Side-chain replacements in a minibinder against a MagZ family protein

The target is a MagZ family protein from Erysipelothrix, or possibly one domain of it.

Target sequence: MTEIFEIIDAMRKQFGWDQSDTKETMSHFLLDEAKELVESLNEPEEAFKKELADVLMYAFAICMDEGYDVKTLIEDKANEVKQREY

Starting binder: SRQIRKQILYTEVGIEILQQKAAQAQQDGDVEAYNKAMNTLQLQQNVLAKLRPALVVAEAEEAAEEGEEHHHH

Co-folded model of the target and the binder:
């Protein structure tokens, strides 16, 4: 996880986006990117991969800025889901 | 060209946020925050200055590829 965050951090700092990003703006761009991901299902696989990477970068950038541990966040949710009665 | 369009929009939103941060810092009398916001704003304006011409080129190349069959008048 640290290596992925370092890649995103370096990219954001290059363009100053680390200073302008907010939880709100990143969440809105994540929504728009998820729509583009669905649209890319009718495009070549490389287009789909690029849209998926954008979705992941926004989600991870939110975790970085909020101080969320990605592993813990996912484990807590997965454990919650596994404990449900069906 | 999709990537370039997304970076332009993202940077334009960032500029609006930085303008708001600079205005708030000025109202608060926070010189350090004001200078930081204005320096980042300049960086993002420079980013747009590079991205907008790159978009024009990318879109022109895509249009040429789509219109390879051409009737001359």
């Amino acid at each position: 996880m640290t290596e992925i965050f370092e890649i995103i951090d370096a990219m954001r700092k290059q363009f100053g986006w680390d200073q302008s990003d907010t939880k709100e703006t990143m969440s809105h761009f994540l929504l728009d990117e998820a729509k583009e991901l669905v649209e890319s299902l009718n495009e070549p696989e490389e287009a789909f991969k690029k849209e998926l990477a954008d979705v992941l970068m926004y989600a991870f950038a939110i975790c970085m800025d909020e101080g969320y541990d990605v592993k813990t966040l996912i484990e807590d949710k997965a454990n919650e889901v596994k404990q449900r009665e069906y | 060209s999709r990537q370039i369009r997304k970076q332009i929009l993202y940077t334009e939103v960032g500029i609006e946020i930085l303008q708001q941060k600079a205005a708030q810092a000025q109202q608060d009398g926070d010189v350090e925050a004001y200078n930081k916001a204005m320096n980042t704003l300049q960086l993002q304006q420079n980013v747009l200055a590079k991205l907008r011409p790159a978009l024009v080129v990318a879109e022109a190349e895509e249009a040429a590829e789509e219109g390879e069959e051409h009737h001359h008048h």

Every structure and binding outcome here is a prediction from a modelled interface, not a measurement.

The first candidate makes the replacements R2Y, L9K, Y10G and I17L in the starting binder, which is the reference until something improves on it. The binder's Arg2 forms salt bridges with target Glu43 and Glu51, Leu9 rests on target Phe29, and Ile17 on target Ser20 and Thr25. Its Tyr10 lies among target Trp17, Phe29 and Tyr58 and hydrogen-bonds to Asp21. Here the replacements lower predicted binding sharply. No reliable bound arrangement emerges. Glycine would leave the aromatic site empty, but any of the changes could contribute.

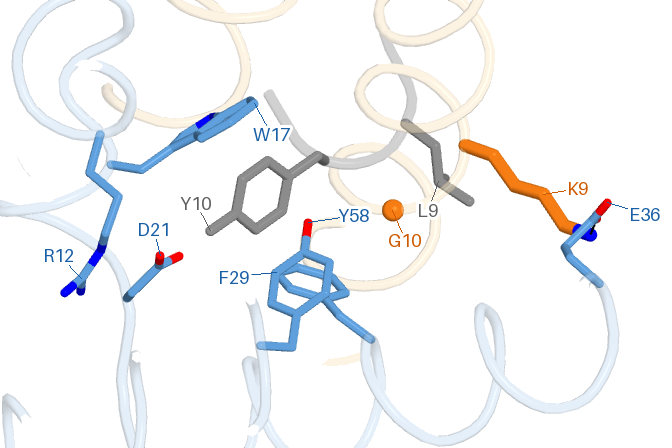
Y10G and L9K near target Trp17, Asp21, Phe29 and Tyr58, with old side chains gray, new ones orange and target residues blue. Each close-up shows one of several predicted models, with close polar atoms joined by dashes; a bond that most other predictions lack is treated as absent in the text.

The next candidate pairs Y10M, in that aromatic site, with T40S on the second helix, where the threonine touches target Gly16 and Gln19. So modified, the binder is expected to bind less readily. Its placement is uncertain, though methionine's inability to reproduce the hydrogen bond to target Asp21 may matter.

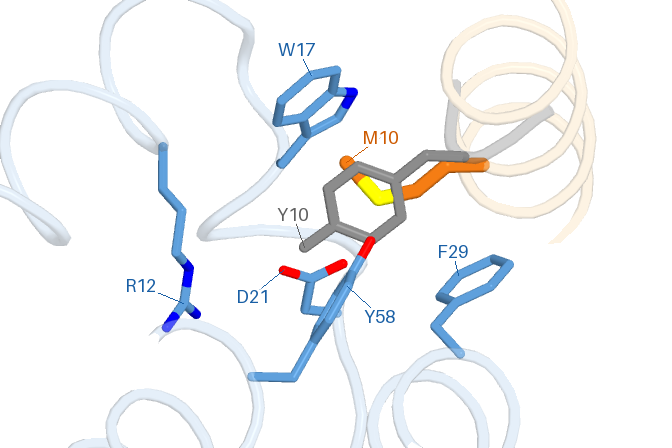
Y10M beside target Trp17, Asp21, Phe29 and Tyr58.

R2E reverses the charge facing target Glu43 and Glu51, while Y10K puts lysine in the aromatic site. This entry is a predicted improvement and becomes the reference. The binder's Lys10 still lies against the target's rings and now forms a salt bridge with Asp21. Its Glu2 sits near target Glu36 and Glu51, where repulsion is expected, so the lysine is the likelier source of the gain: its carbon chain suits the rings and its charged tip suits the acid.

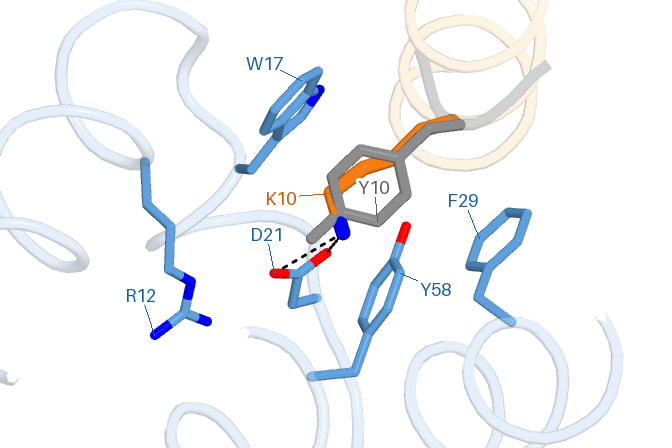
Y10K among target Trp17, Asp21, Phe29 and Tyr58.

Q7H, V13F, T40L and V47T span both helices. The binder's Gln7 touches target Trp17, Val13 meets target Thr25 and Phe29, Thr40 meets target Gly16 and Gln19, and Val47 rests on target Phe15. When these are applied, modelled binding weakens greatly. The complex cannot be placed with confidence, so crowding by the larger phenylalanine or leucine is only a guess.

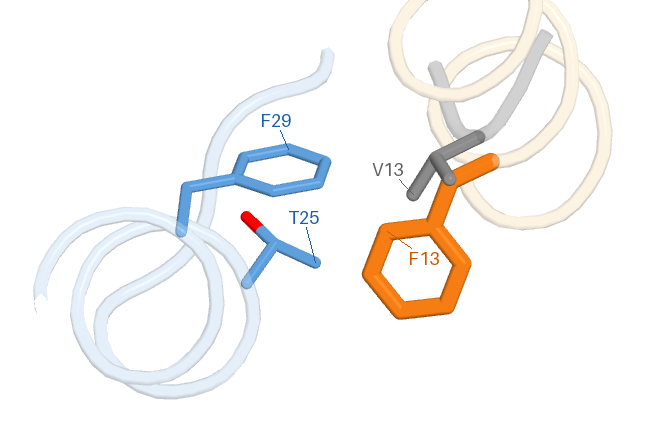
V13F beside target Thr25 and Phe29.

K6R and L9A come next. The binder's Lys6 pairs with target Glu33, Glu36, Glu51 and Asp54, and its Leu9 covers target Phe29. The prediction is that these leave the binder holding far less tightly. Arg6 keeps the target glutamates but misses Asp54, Ala9 makes no lasting contact, and the binder's Thr11 loses its hydrogen bond to target Trp17. Arginine may fit the acidic cluster less well despite its matching charge, and alanine is probably too short to reach the ring.

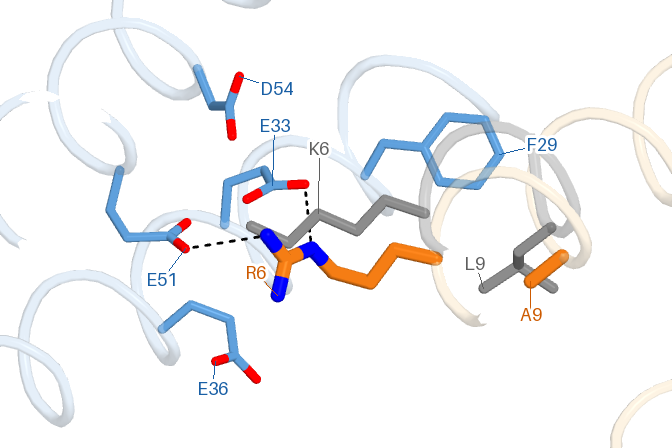
K6R and L9A with target Phe29, Glu33, Glu36, Glu51 and Asp54.

E2R restores arginine beside the target's glutamates, and T11F replaces the threonine bonded to target Trp17. The computed interaction gains strength, and this candidate becomes the reference. The binder's Arg2 forms salt bridges with target Glu36, Glu43 and Glu51, and its Phe11 lies against target Phe15 and Trp17, although some packing elsewhere is lost. Turning repulsion into attraction plausibly helps, but the new ring's share cannot be separated out.

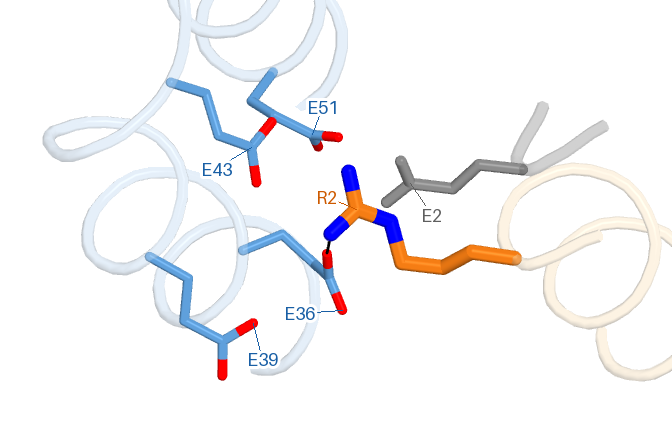
E2R facing target Glu36, Glu39, Glu43 and Glu51.

Another candidate combines K10R, G14L, Q44L and V56A. In the binder, Lys10 fills the aromatic site, Gly14 grazes target Ser20, and Val56 has no regular partner. Its Gln44 hydrogen-bonds to target Ser20 and the backbone of Phe15 and Gly16. Here predicted binding falls steeply, with no dependable structure to inspect. Leucine cannot make the glutamine's hydrogen bonds, and it may not fit where glycine stood.

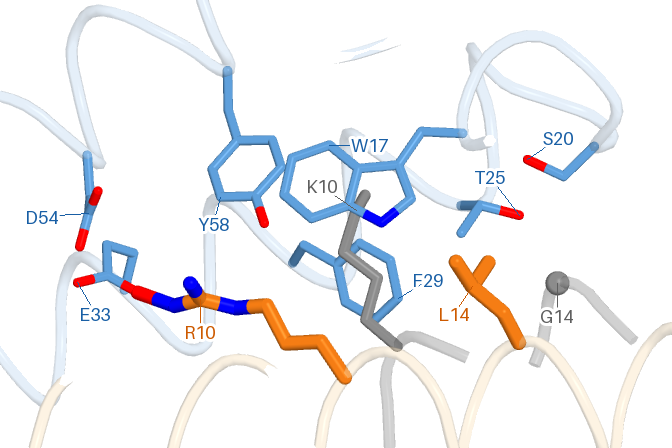
K10R and G14L near target Trp17, Ser20, Thr25, Phe29 and Tyr58.

R2Y and Q3W put rings at the start of the first helix, replacing the salt-bridging arginine and a glutamine that only brushes target Glu51. Carrying these, the binder is expected to bind much less readily. The model settles on no clear arrangement, but trading a positive charge for bulk seems a poor match for this acidic patch.

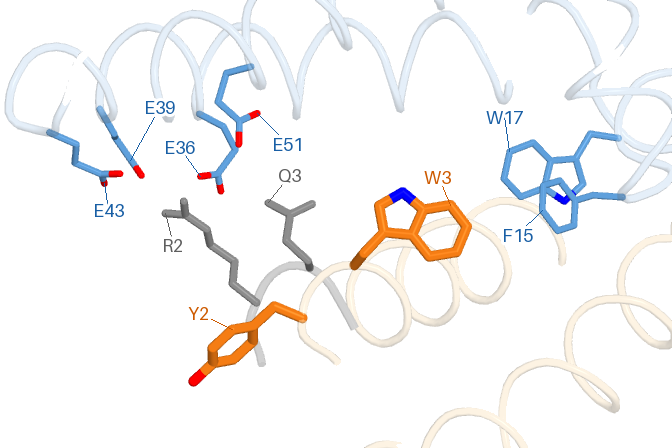
R2Y and Q3W with target Glu36, Glu39, Glu43 and Glu51.

I17V shortens a side chain touching target Ser20, Thr22 and Thr25, and Q44D replaces the glutamine bonded to the target's backbone. This entry is a large predicted regression from the reference. The binder's Val17 reaches only target Ser20, and its Asp44 merely skims target Phe15. Aspartate is shorter than glutamine and has no amide to donate hydrogen bonds, so lost polar bonds and thinner packing may both contribute.

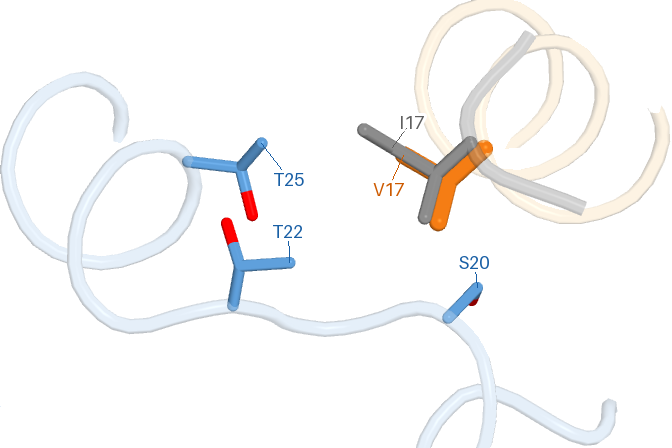
I17V beside target Ser20, Thr22 and Thr25.

K10N, F11I, L43F and Q44M alter the lysine paired with target Asp21, the phenylalanine and leucine resting on target Phe15, and the backbone-binding glutamine. When they are applied, the predicted hold on the target weakens severely. New contacts cannot be read reliably, though asparagine lacks the lysine's charge and methionine lacks the glutamine's amide.

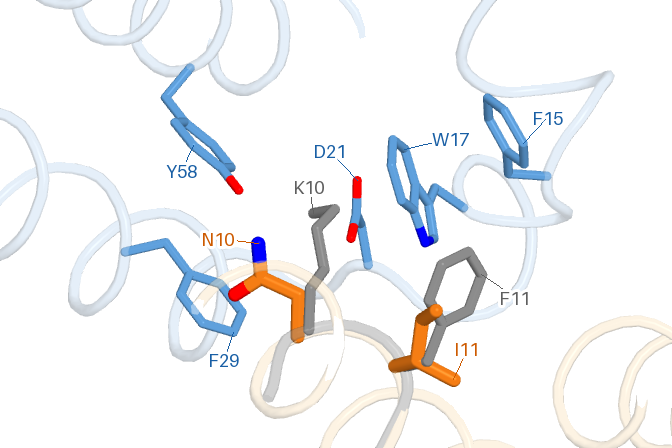
K10N and F11I, overlaid on the reference pose, near target Phe15, Trp17 and Asp21.

L43F returns with Q44S, confining the changes to the binder's neighboring leucine and glutamine at target Phe15. By prediction, this leaves the binder attached far less tightly. No trustworthy pose results. Serine may be too short to span the glutamine's partners, or the added ring may crowd the site.

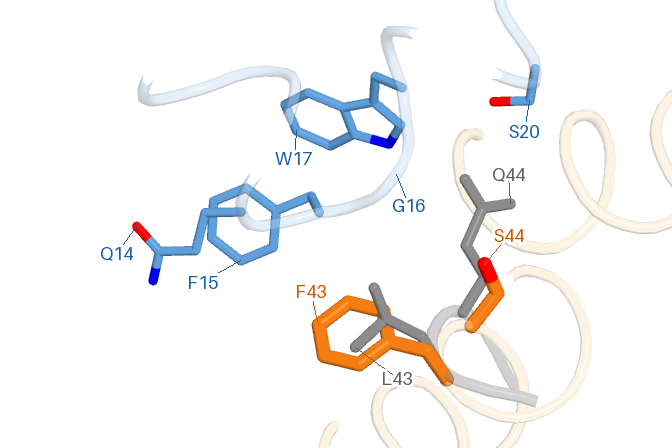
L43F and Q44S, overlaid on the reference pose, near target Phe15, Gly16 and Ser20.

L9F enlarges the leucine on target Phe29, and F11Y adds a hydroxyl to the ring on target Phe15 and Trp17. The modelled interaction loses much of its strength against the reference. The binder sits differently, with Phe9 on target Asp32 and Tyr11 against target Trp17 and Phe29, hydrogen-bonded to Asp21. Tyrosine thus takes over partners of the binder's Lys10, suggesting a shift that suits the rest of the interface poorly.

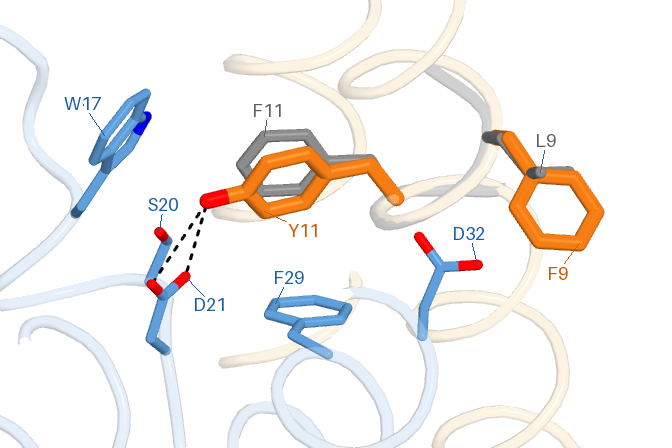
F11Y and L9F near target Trp17, Asp21, Phe29 and Asp32, with the reference binder overlaid on the candidate's pose.

K10R, F11T, L18M and A54E follow. Besides the lysine in the aromatic site and the phenylalanine next to it, they replace a leucine touching target Gln19 and Ser20 and an alanine without a stable contact. Here predicted binding rises, and all four pass into the new reference. The binder's Arg10 keeps the ring packing, the salt bridge to target Asp21 and a hydrogen bond to Tyr58, despite nearing the like charge of target Arg12. Its Thr11 bonds to target Trp17 again, Met18 keeps the leucine's partners, and Glu54 stays free. The binder's Gln7 and Gln44 gain packing while its Lys36 and Leu43 lose some, so the contacts single out no cause.

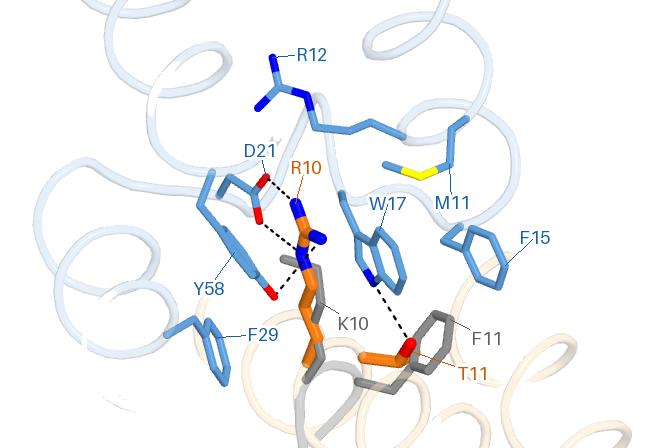
K10R and F11T among target Arg12, Phe15, Trp17, Asp21, Phe29 and Tyr58.

R2Y, Q7N, R10Y and I17T replace the arginines paired with target Glu43 and Asp21, the glutamine on target Phe15 and Trp17, and the isoleucine on target Ser20 and Thr22. This entry is a steep computed regression. The binder's Tyr2 and Tyr10 hydrogen-bond to target Glu36 and Asp21 respectively, Asn7 keeps only target Trp17, and Thr17 only target Ser20. Neutral hydrogen bonds and shorter side chains probably cannot match the former salt bridges and packing.

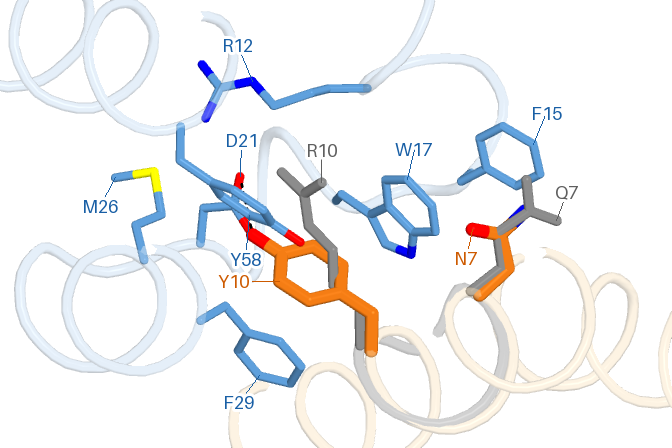
R10Y and Q7N near target Phe15, Trp17, Asp21, Phe29 and Tyr58.

K6I, T11V, G14F and M18A change the lysine in the acidic cluster, the threonine bonded to target Trp17, and the glycine and methionine near target Ser20. When these are applied, binding is expected to weaken greatly. The bound geometry is unresolved, but isoleucine offers the acids no countercharge and valine has no hydroxyl.

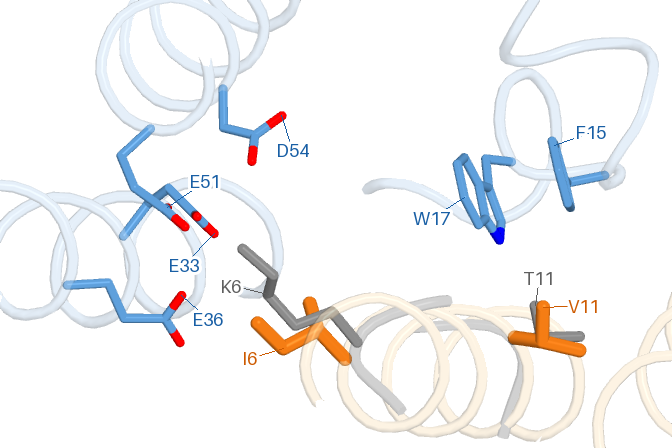
K6I and T11V, overlaid on the reference pose, near target Trp17, Glu33, Glu36, Glu51 and Asp54.

R2V, K6F, Q7R and I17L replace the positive residues facing the target's glutamates, the glutamine on target Phe15 and Trp17, and the isoleucine on target Ser20 and Thr22. In the model, they leave the binder holding far less tightly and without a well-defined position. Presenting nonpolar groups to the acidic patch is a plausible cause.

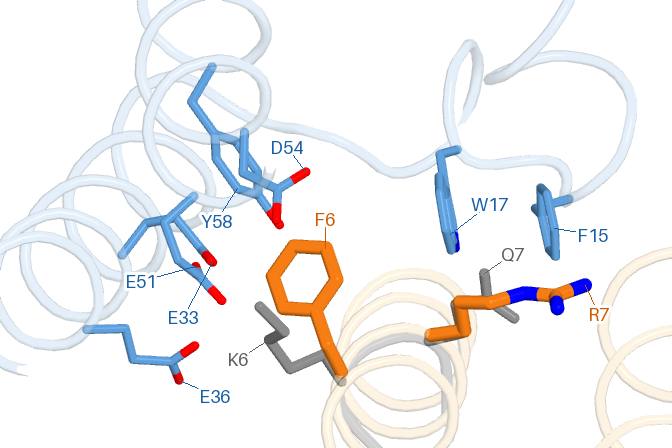
K6F and Q7R, overlaid on the reference pose, near target Phe15, Trp17, Glu33 and Asp54.

R10L and M18I put branched nonpolar side chains in the aromatic site and against target Gln19 and Ser20. The predicted interaction loses a great deal of strength against the reference. The binder's Leu10 still touches the rings but bonds to neither target Asp21 nor Tyr58, and its Gln44 loses the hydrogen bond to target Phe15. Because Ile18 keeps the methionine's partners, the missing charge at position 10 is the likelier explanation.

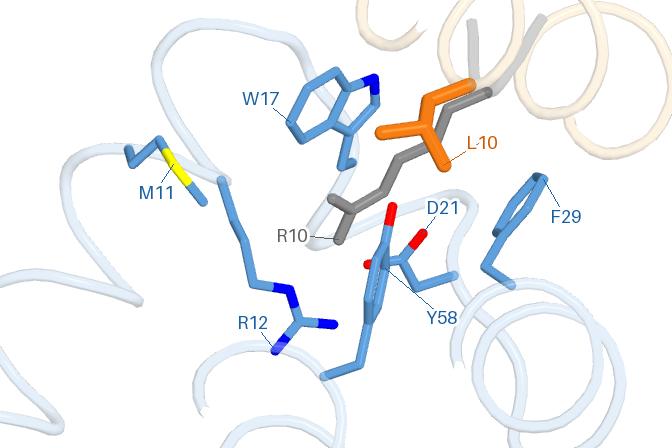
R10L among target Trp17, Asp21, Phe29 and Tyr58.

The best design overall is the candidate made by K10R, F11T, L18M and A54E. It differs from the start by Y10R, L18M and A54E, has a confidently modelled interface, and is predicted to bind far better.

Final binder: SRQIRKQILRTEVGIEIMQQKAAQAQQDGDVEAYNKAMNTLQLQQNVLAKLRPELVVAEAEEAAEEGEEHHHH

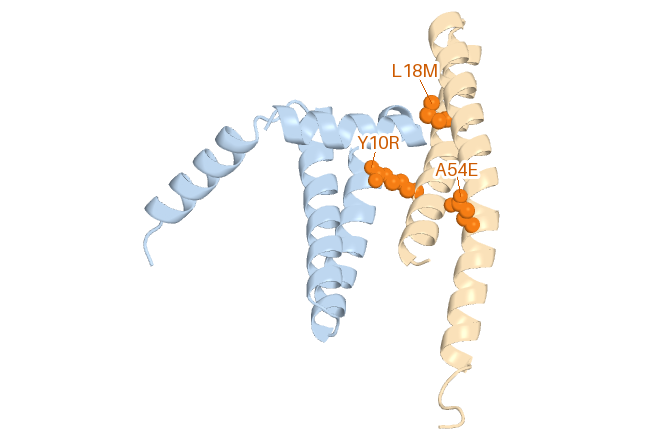
The final complex, with the target pale blue, the binder pale orange and side chains that differ from the start as orange spheres.

The predictions favor a long, positively charged side chain at binder position 10, arginine or lysine, that lies along target Trp17, Phe29 and Tyr58 and pairs with Asp21. They also favor lysine at position 6, facing target Glu33, Glu36, Glu51 and Asp54, and less firmly arginine at position 2, near target Glu43. On the second helix they favor Gln44, whose amide reaches target Ser20 and the backbone of Phe15 and Gly16. Around these, the binder's Gln7, Val13, Ile17, Met18, Thr40 and Val47 supply packing, and its Thr11 and Lys21 add hydrogen bonds.

The predictions disfavor neutral residues at binder positions 2, 6 and 10, loss of the glutamine at 44, added bulk at 13, 14 or 43, and departures from Leu9 or Ile17. Since every candidate carries several replacements, each of these preferences is an inference from combined changes.